The target is Profilin-2.

Target sequence: MSWQAYVDDHLMCDLEGNPGHHLAAAAILGQDGSVWAQSTAFPQFKPDEINGILTDFNEPGHLAPTGLHLGGAKYMVIQGEPGAVIRGKKGSGGITIKKTGQALVFGIYEEPVTPGQCNMVVERLGDYLLEQGL

Starting antibody Fv (heavy chain H: and light chain L:, each numbered sequentially): VH: QVQLVQSGAEVKKPGSSVKVSCKASGYSFSSAVFSWVRQAPGQGLEYLGIIFVFRDKTNYNEKFKGRVTITADKSTSTAYMELSSLRSEDTAVYYCARADELDGSTPQLLGVWGQGTMVTVSS VL: DVVMTQSPLSLPVTLGQPASISCRSSQSLVDPPGNTTLYWFQQRPGQSPRRLIYEASNRDSGVPDRFSGSGSGTDFTLKISRVEAEDVGVYYCMQAFTSSLTFGQGTKLEIK

Predicted structure:
């Protein structure tokens, strides 16, 4: 199955508890910042934004003082899982980033999608990929 | 090793439903990915749908959307495929197939196949 | 849907001679990391299908090395370097690039 199929079917899917709703945007990136797949609405981002995210995975707390930047948007970093999950909040929306062995899994949500629904979709796929050795 | 054992042959009337089971052994069921494929007599292989067990995520061939339902039961390590509103053209051998464990690449589908289940829809 | 086209559909071969089966997809099966989601299957008479090749060119465990897969993008080939009697059957290519998996029509390999 292609990486685009993972984005389309496992990230941009109808959400449990919110039928007819999906994430605002999603992507799967290589840990070098290369785009493996993305939804149509995924923001254009800069290499420095990805480098900041990767640094926080290696040094938890790196982004907290300055925020998580992606595509020119700024998210307030909230409680994640050090080295594994970064979560951010921006108004009524937010972002979840899951690190796997080879990739970064991104989910961006807006109301009425909840932070918990975004976390579940992104982190469950990430955990599945880790179990498969990805 | 991983084995897939399917339920026995069935003879059905048009308009009824059939539910084929696929019992998996020798491997973690929670990370399993099952595909269902059919083959009408003398014909090629036709994809029906797929289930990712880790969150019961299904995708169906649009030709069968609305008639096919694929489920999994972790407690019995069994995948199911149900086809409703049967017609004579649904007469086929139905296969379940399971993805392999990966070695650091994308999931490799249809690595292990069941023995097949003949479903005959009598006119 | 991605259309998979095989040729030839019937392939009579003399024992010990090479065989070549072509498969073409209606779109590229390569994603940005370079994965190619193309599979080859063998179905011997009266048996379930068996996967021979994954990712266009990788042999499954237990598949003889006389089988090889090649190609990328949209054009793919399965080769048998020396056909043996046990190779009789139908060969299918399949794409898994999309979640709507599609098979080629099949190629029936027969011994002359």
């Amino acid at each position: 199955m292609s990486w685009q199929a993972y984005v389309d079917d496992h990230l941009m899917c109808d959400l449990e508890g919110n039928p007819g709703h999906h994430l605002a945007a999603a992507a799967i990136l290589g840990q070098d910042g290369s785009v493996w797949a993305q939804s149509t609405a995924f923001p254009q981002f800069k290499p420095d934004e990805i480098n900041g995210i990767l640094t926080d995975f290696n040094e938890p707390g790196h982004l907290a003082p300055t925020g998580l930047h992606l595509g020119g948007a700024k998210y307030m970093v909230i409680q994640g899982e050090p080295g594994a999950v970064i979560r951010g909040k921006k108004g009524s929306g937010g972002i979840t980033i899951k690190k796997t062995g080879q990739a970064l899994v991104f989910g961006i949500y807006e109301e009425p999608v909840t932070p918990g629904q975004c976390n579940m979709v992104v982190e469950r796929l990430g955990d599945y990929l880790l179990e498969q050795g990805l | 090793q991983v084995q897939l054992v399917q339920s026995g042959a069935e003879v059905k009337k048009p308009g009824s439903s059939v539910k084929v089971s696929c019992k998996a052994s020798g491997y973690s069921f929670s990370s399993a990915v099952f595909s269902w494929v059919r083959q009408a007599p003398g014909q090629g292989l036709e994809y029906l749908g797929i289930i990712f067990v880790f969150r019961d995520k299904t995708n169906y061939n649009e030709k069968f959307k609305g008639r096919v339902t694929i489920t999994a039961d972790k407690s019995t390590s069994t995948a199911y495929m149900e086809l409703s509103s049967l017609r004579s053209e649904d007469t086929a051998v139905y296969y379940c197939a399971r993805a392999d464990e990966l070695d650091g690449s994308t999931p490799q589908l249809l690595g292990v196949w069941g023995q097949g289940t003949m479903v005959t829809v009598s006119s | 849907d991605v259309v998979m086209t095989q040729s030839p559909l019937s392939l009579p071969v003399t024992l010990g001679q090479p065989a070549s089966i072509s498969c073409r997809s209606s779109q590229s099966l390569v994603d940005p990391p370079g994965n190619t989601t193309l599979y080859w299957f063998q179905q011997r008479p009266g048996q379930s299908p068996r996967r021979l090749i994954y990712e266009a060119s990788n042999r499954d465990s237990g598949v003889p090395d006389r089988f090889s897969g090649s190609g990328s993008g949209t054009d793919f080939t399965l080769k048998i370097s020396r056909v043996e009697a046990e190779d009789v059957g139908v060969y299918y290519c399949m794409q898994a690039f999309t979640s709507s998996l599609t098979f080629g029509q099949g190629t029936k390999l027969e011994i002359k």

All structures and outcomes here are computed predictions of the binding interface, not measurements.

With H:L102Q+L:P32Y+L:P33I, the binder is predicted to hold the target far less firmly than the starting design, which remains the template (the best design so far). In the template, H:Leu102 of CDR-H3 rests against target Gln132, both CDR-L1 prolines lie on target Trp36, and L:Pro33 also meets target Trp3. The mutant cannot be placed reliably, so its contacts are unknown. Rigid proline rings suit flat tryptophan faces and may also shape the loop, but no single edit can be blamed.

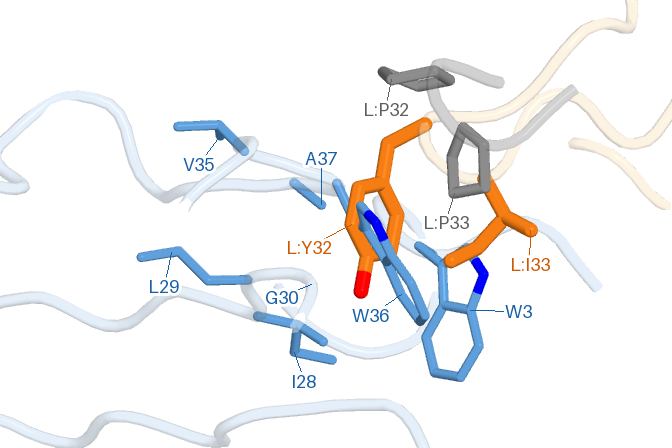
L:P32Y+L:P33I overlaid on the template's pose near target Trp3 and Trp36, with old side chains gray, new ones orange and target residues blue. In every panel, a dashed line is a polar contact in that particular model; the text follows the consensus of the predictions, so the two can differ.

Following L:F97L, the target is expected to be bound far worse than by the template. L:Phe97 in CDR-L3 sits against target Ser2 and hydrogen-bonds to it through the backbone. Leucine leaves the binder without a dependable pose, which suggests that hydrophobic character alone cannot replace the aromatic ring.

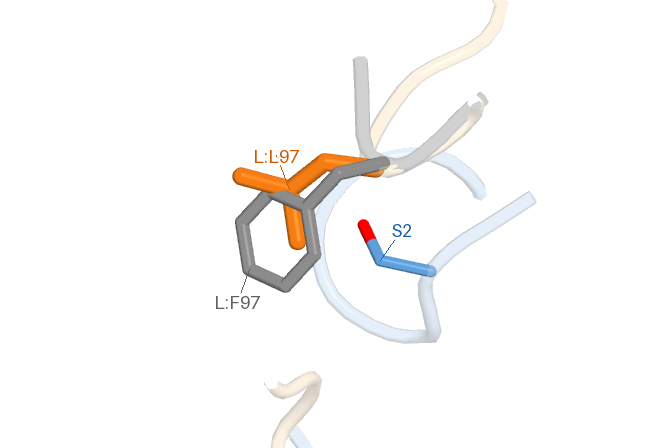
L:F97L overlaid on the template's pose beside target Ser2.

For H:A99E+H:E101K, the predicted call is better binding, and this mutant becomes the template. In CDR-H3, H:Ala99 has no stable contact, whereas H:Glu99 reaches far enough to hydrogen-bond to target Tyr128. H:Lys101 lies against target Gln132, which H:Glu101 only grazes. Nearby, H:Thr106 picks up target Leu134 and H:Pro107 takes over from H:Leu102 at target Gln132, while H:Phe52 loses target Tyr128. Pairing a carboxylate with the tyrosine hydroxyl is a plausible source of the gain, though the two edits are not separated here.

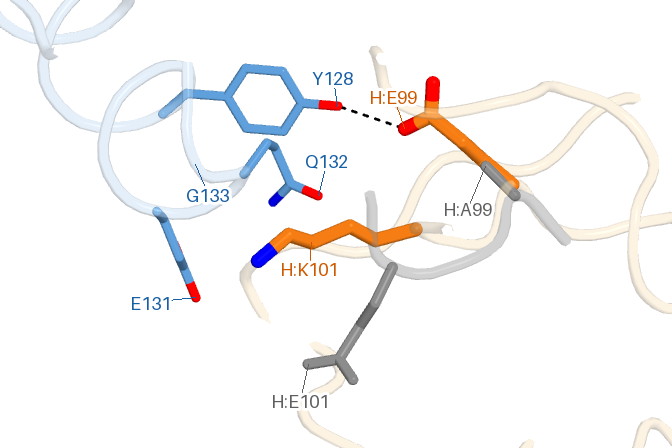
H:A99E+H:E101K with target Tyr128, Glu131 and Gln132.

In the modelled complex, the L:F97I mutant binds far less favorably than the template. Isoleucine keeps the backbone hydrogen bond to target Ser2 but loses the packing, and neighboring L:Ala96 loses its own backbone bond to that serine. Elsewhere, L:Ser99 meets target Met1, and H:Arg55 comes close to the like charge of target Arg124. As with leucine, the likely lesson is that the ring helps seat CDR-L3 on the target's N-terminus.

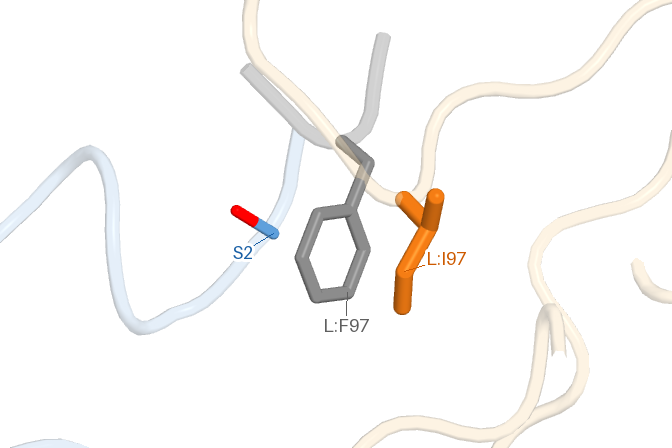
L:F97I beside target Ser2.

For H:F54Y+H:R55E+L:T37F, binding is expected to rise, and all three edits enter the template. In CDR-H2, H:Phe54 lies among target His10, Arg124, Leu125 and Tyr128, whereas H:Tyr54 sits on target Asp127 and Tyr128. H:Glu55 takes over the vacated contacts and hydrogen-bonds to target His10, whose backbone is the partner of H:Arg55 before the edit. H:Phe52 regains target Tyr128. In CDR-L1, L:Phe37 meets target Met1 and Ser2 as threonine does, but offers a broader nonpolar face. The share of each edit is unresolved.

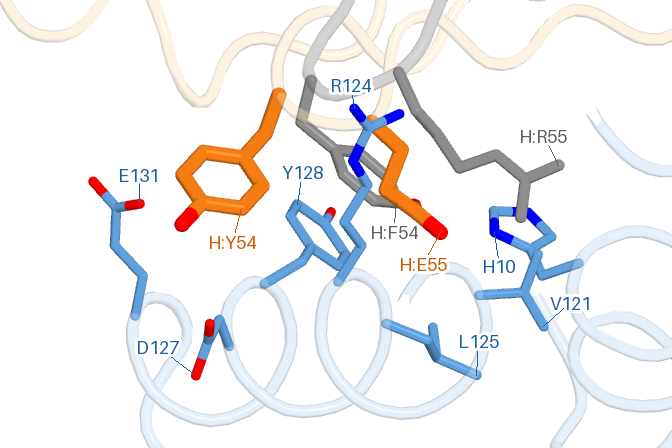
H:F54Y+H:R55E among target His10, Arg124, Leu125, Asp127 and Tyr128.

With H:I50V+H:Y54L, the binder is predicted to hold the target about as firmly, so the template stays. At H:50, isoleucine and valine both merely brush target Met1. H:Leu54 keeps the tyrosine's contacts with target Asp127 and Tyr128, and H:Glu55 adds one with that same Tyr128. In this arrangement, H:54 seems not to need a ring.

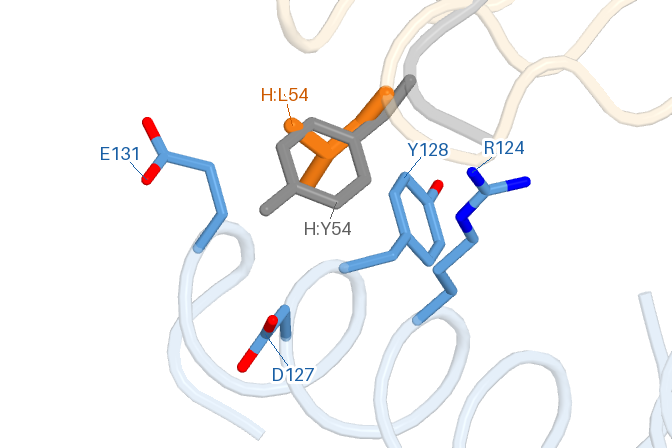
H:Y54L near target Asp127 and Tyr128.

Following L:S99V, the target is expected to be bound about as well as by the template, and the edit is not kept. This CDR-L3 position trades a hydrogen bond to target Asp9 for packing against target Met1 and Asp9, and H:Lys57 also gains contact with the aspartate. The added packing may offset the lost polar bond.

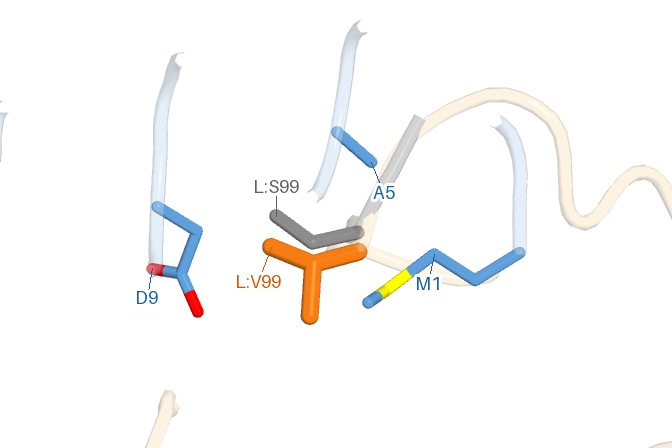
L:S99V with target Met1, Ala5 and Asp9.

For H:N59Y, the computed call is no real difference, leaving the template unchanged. H:Asn59 in CDR-H2 hardly reaches target Asp9, while the larger tyrosine rests against it. An aromatic ring probably gains little from lying on a charged carboxylate.

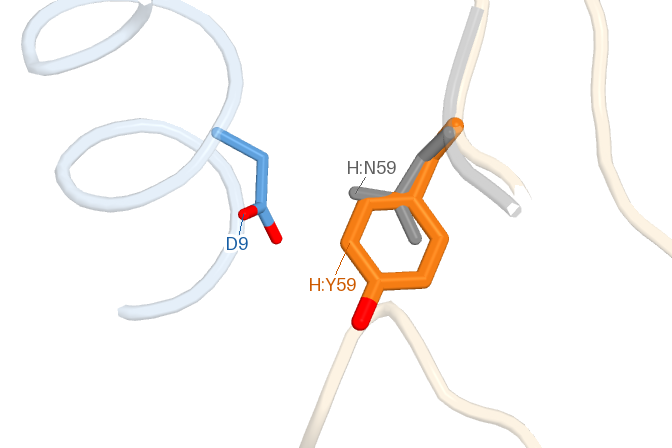
H:N59Y beside target Asp9.

In the modelled complex, the H:N59R+L:N35V+L:A96F mutant binds far less favorably than the template. H:Arg59 turns a marginal contact into a salt bridge with target Asp9. L:Val35 loses the asparagine's faint touch on target Trp3, and L:Phe96 presses on target Met1, where alanine only skims Met1 and Ser2. H:Phe52 also loses target Tyr128. Bulk at L:96 might crowd the target's N-terminus, but the contacts do not clearly explain so large a drop. A new salt bridge evidently does not guarantee a gain.

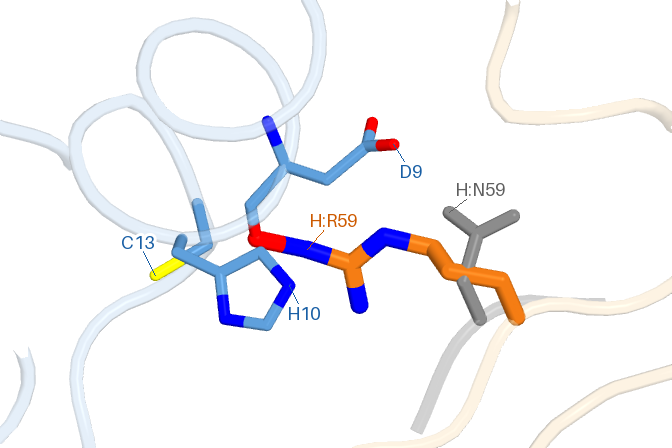
H:N59R with target Asp9, His10 and Cys13.

For H:E99Y, binding is expected to fall, and the template keeps its glutamate. The hydrogen bond to target Tyr128 gives way to glancing contacts with target Met1, Tyr6 and Tyr128. H:Thr106 loses target Leu134, although H:Glu55 gains target Tyr128. This single edit supports the idea that a well-placed hydrogen-bond acceptor at H:99 is worth more than a loosely fitting ring.

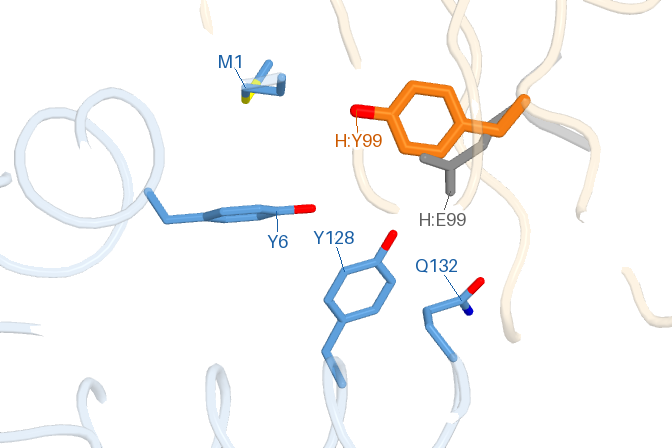
H:E99Y among target Met1, Tyr6, Tyr128 and Gln132.

With H:E55R, the binder is predicted to hold the target more firmly, and this mutant becomes the template. H:Glu55 hydrogen-bonds to target His10 and lies against it, Arg124 and Leu125. Arginine, the starting residue, instead bonds to the backbone of target His10 and runs along target Val121 and Arg124. H:Tyr54 leaves target Asp127 to settle on target His10 and Leu125, adding its own hydrogen bond to the histidine. Charge alone would favor glutamate next to target Arg124, so the gain probably comes from how the two binder residues fit together. It also suggests that the earlier triple mutant improves in spite of H:R55E.

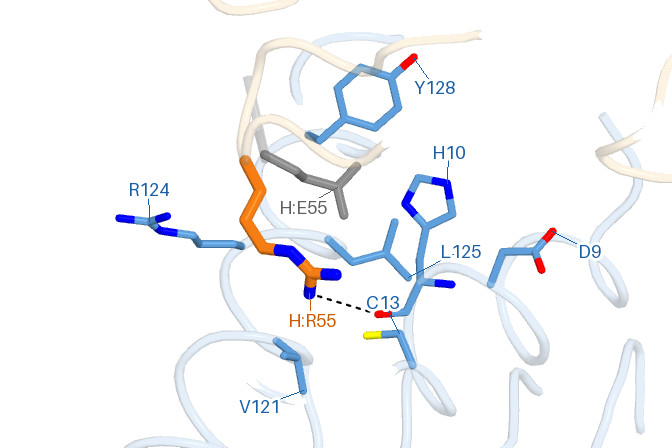
H:E55R among target His10, Val121, Arg124 and Leu125.

Following H:F52V+H:K101N+L:T98Q, the target is expected to be bound far worse than by the template. There, H:Phe52 of CDR-H2 spans target Met1, His10 and Tyr128, while H:Lys101 now only grazes target Glu131 and Gln132, and L:Thr98 has no lasting contact. No trustworthy pose emerges for the mutant. Shrinking the well-connected phenylalanine is the likeliest cause, though that edit is not tested alone.

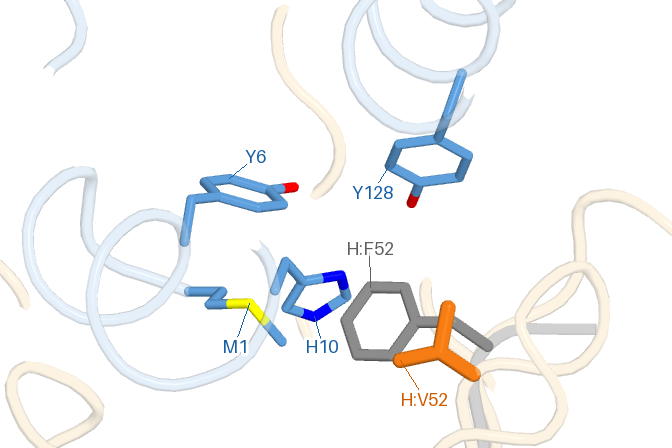
H:F52V with target Met1, Tyr6, His10 and Tyr128.

For H:N59S, the predicted call is about the same binding, and the template stands. Serine, like asparagine, scarcely reaches target Asp9. Together with the tyrosine mutant, this points to a tolerant position at the edge of the interface.

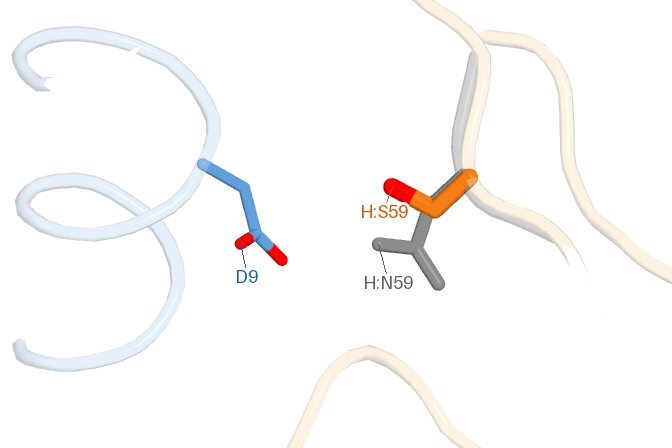
H:N59S beside target Asp9.

When modelled with the target, the H:R55Q+L:P33Y mutant binds far less favorably than the template. It removes both the arginine that engages target His10, Val121 and Arg124 and the proline that meets target Trp3 and Trp36. Its pose is too uncertain to show new contacts. Both mutants that replace L:Pro33 fare badly, which casts suspicion on that change, but each carries other edits.

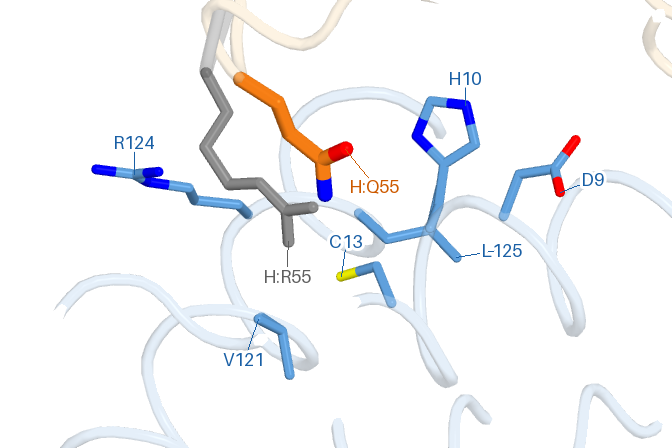
H:R55Q near target His10, Val121 and Arg124.

The best design overall carries H:F54Y+H:A99E+H:E101K+L:T37F. It is predicted to bind far better than the starting design, with a confidently modelled interface.

Its sequence: VH: QVQLVQSGAEVKKPGSSVKVSCKASGYSFSSAVFSWVRQAPGQGLEYLGIIFVYRDKTNYNEKFKGRVTITADKSTSTAYMELSSLRSEDTAVYYCAREDKLDGSTPQLLGVWGQGTMVTVSS VL: DVVMTQSPLSLPVTLGQPASISCRSSQSLVDPPGNTFLYWFQQRPGQSPRRLIYEASNRDSGVPDRFSGSGSGTDFTLKISRVEAEDVGVYYCMQAFTSSLTFGQGTKLEIK

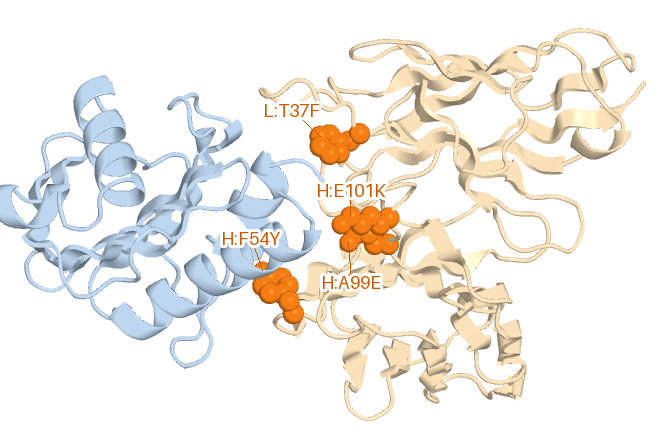
The whole final complex, with the target pale blue, the binder pale orange and side chains that differ from the start as orange spheres.

Against Profilin-2, the predictions favor a binder that grips the N-terminal and C-terminal helices together. In CDR-H2, aromatic H:Phe52 and H:Tyr54 bridge target His10 and Tyr128, while long, basic H:Arg55 and H:Lys57 hydrogen-bond to the target backbone at His10 and Asp9. In CDR-H3, they favor an acceptor, H:Glu99, for target Tyr128, with H:Thr106 and H:Pro107 covering target Leu134 and Gln132.

On the light chain, the favored design sets L:Pro32 and L:Pro33 against the target's tryptophans and the rings of L:Phe37 and L:Phe97 at its N-terminus, with L:Asp31 bonding to the backbone of target Trp3. H:59 accepts serine or tyrosine, and L:99 accepts valine, without clear benefit. The predictions argue against leucine or isoleucine at L:97, tyrosine at H:99 and glutamate at H:55 beside H:Tyr54. Less certainly, since the evidence comes from combined edits, they also discourage shrinking H:Phe52, enlarging L:Ala96 or replacing the CDR-L1 prolines.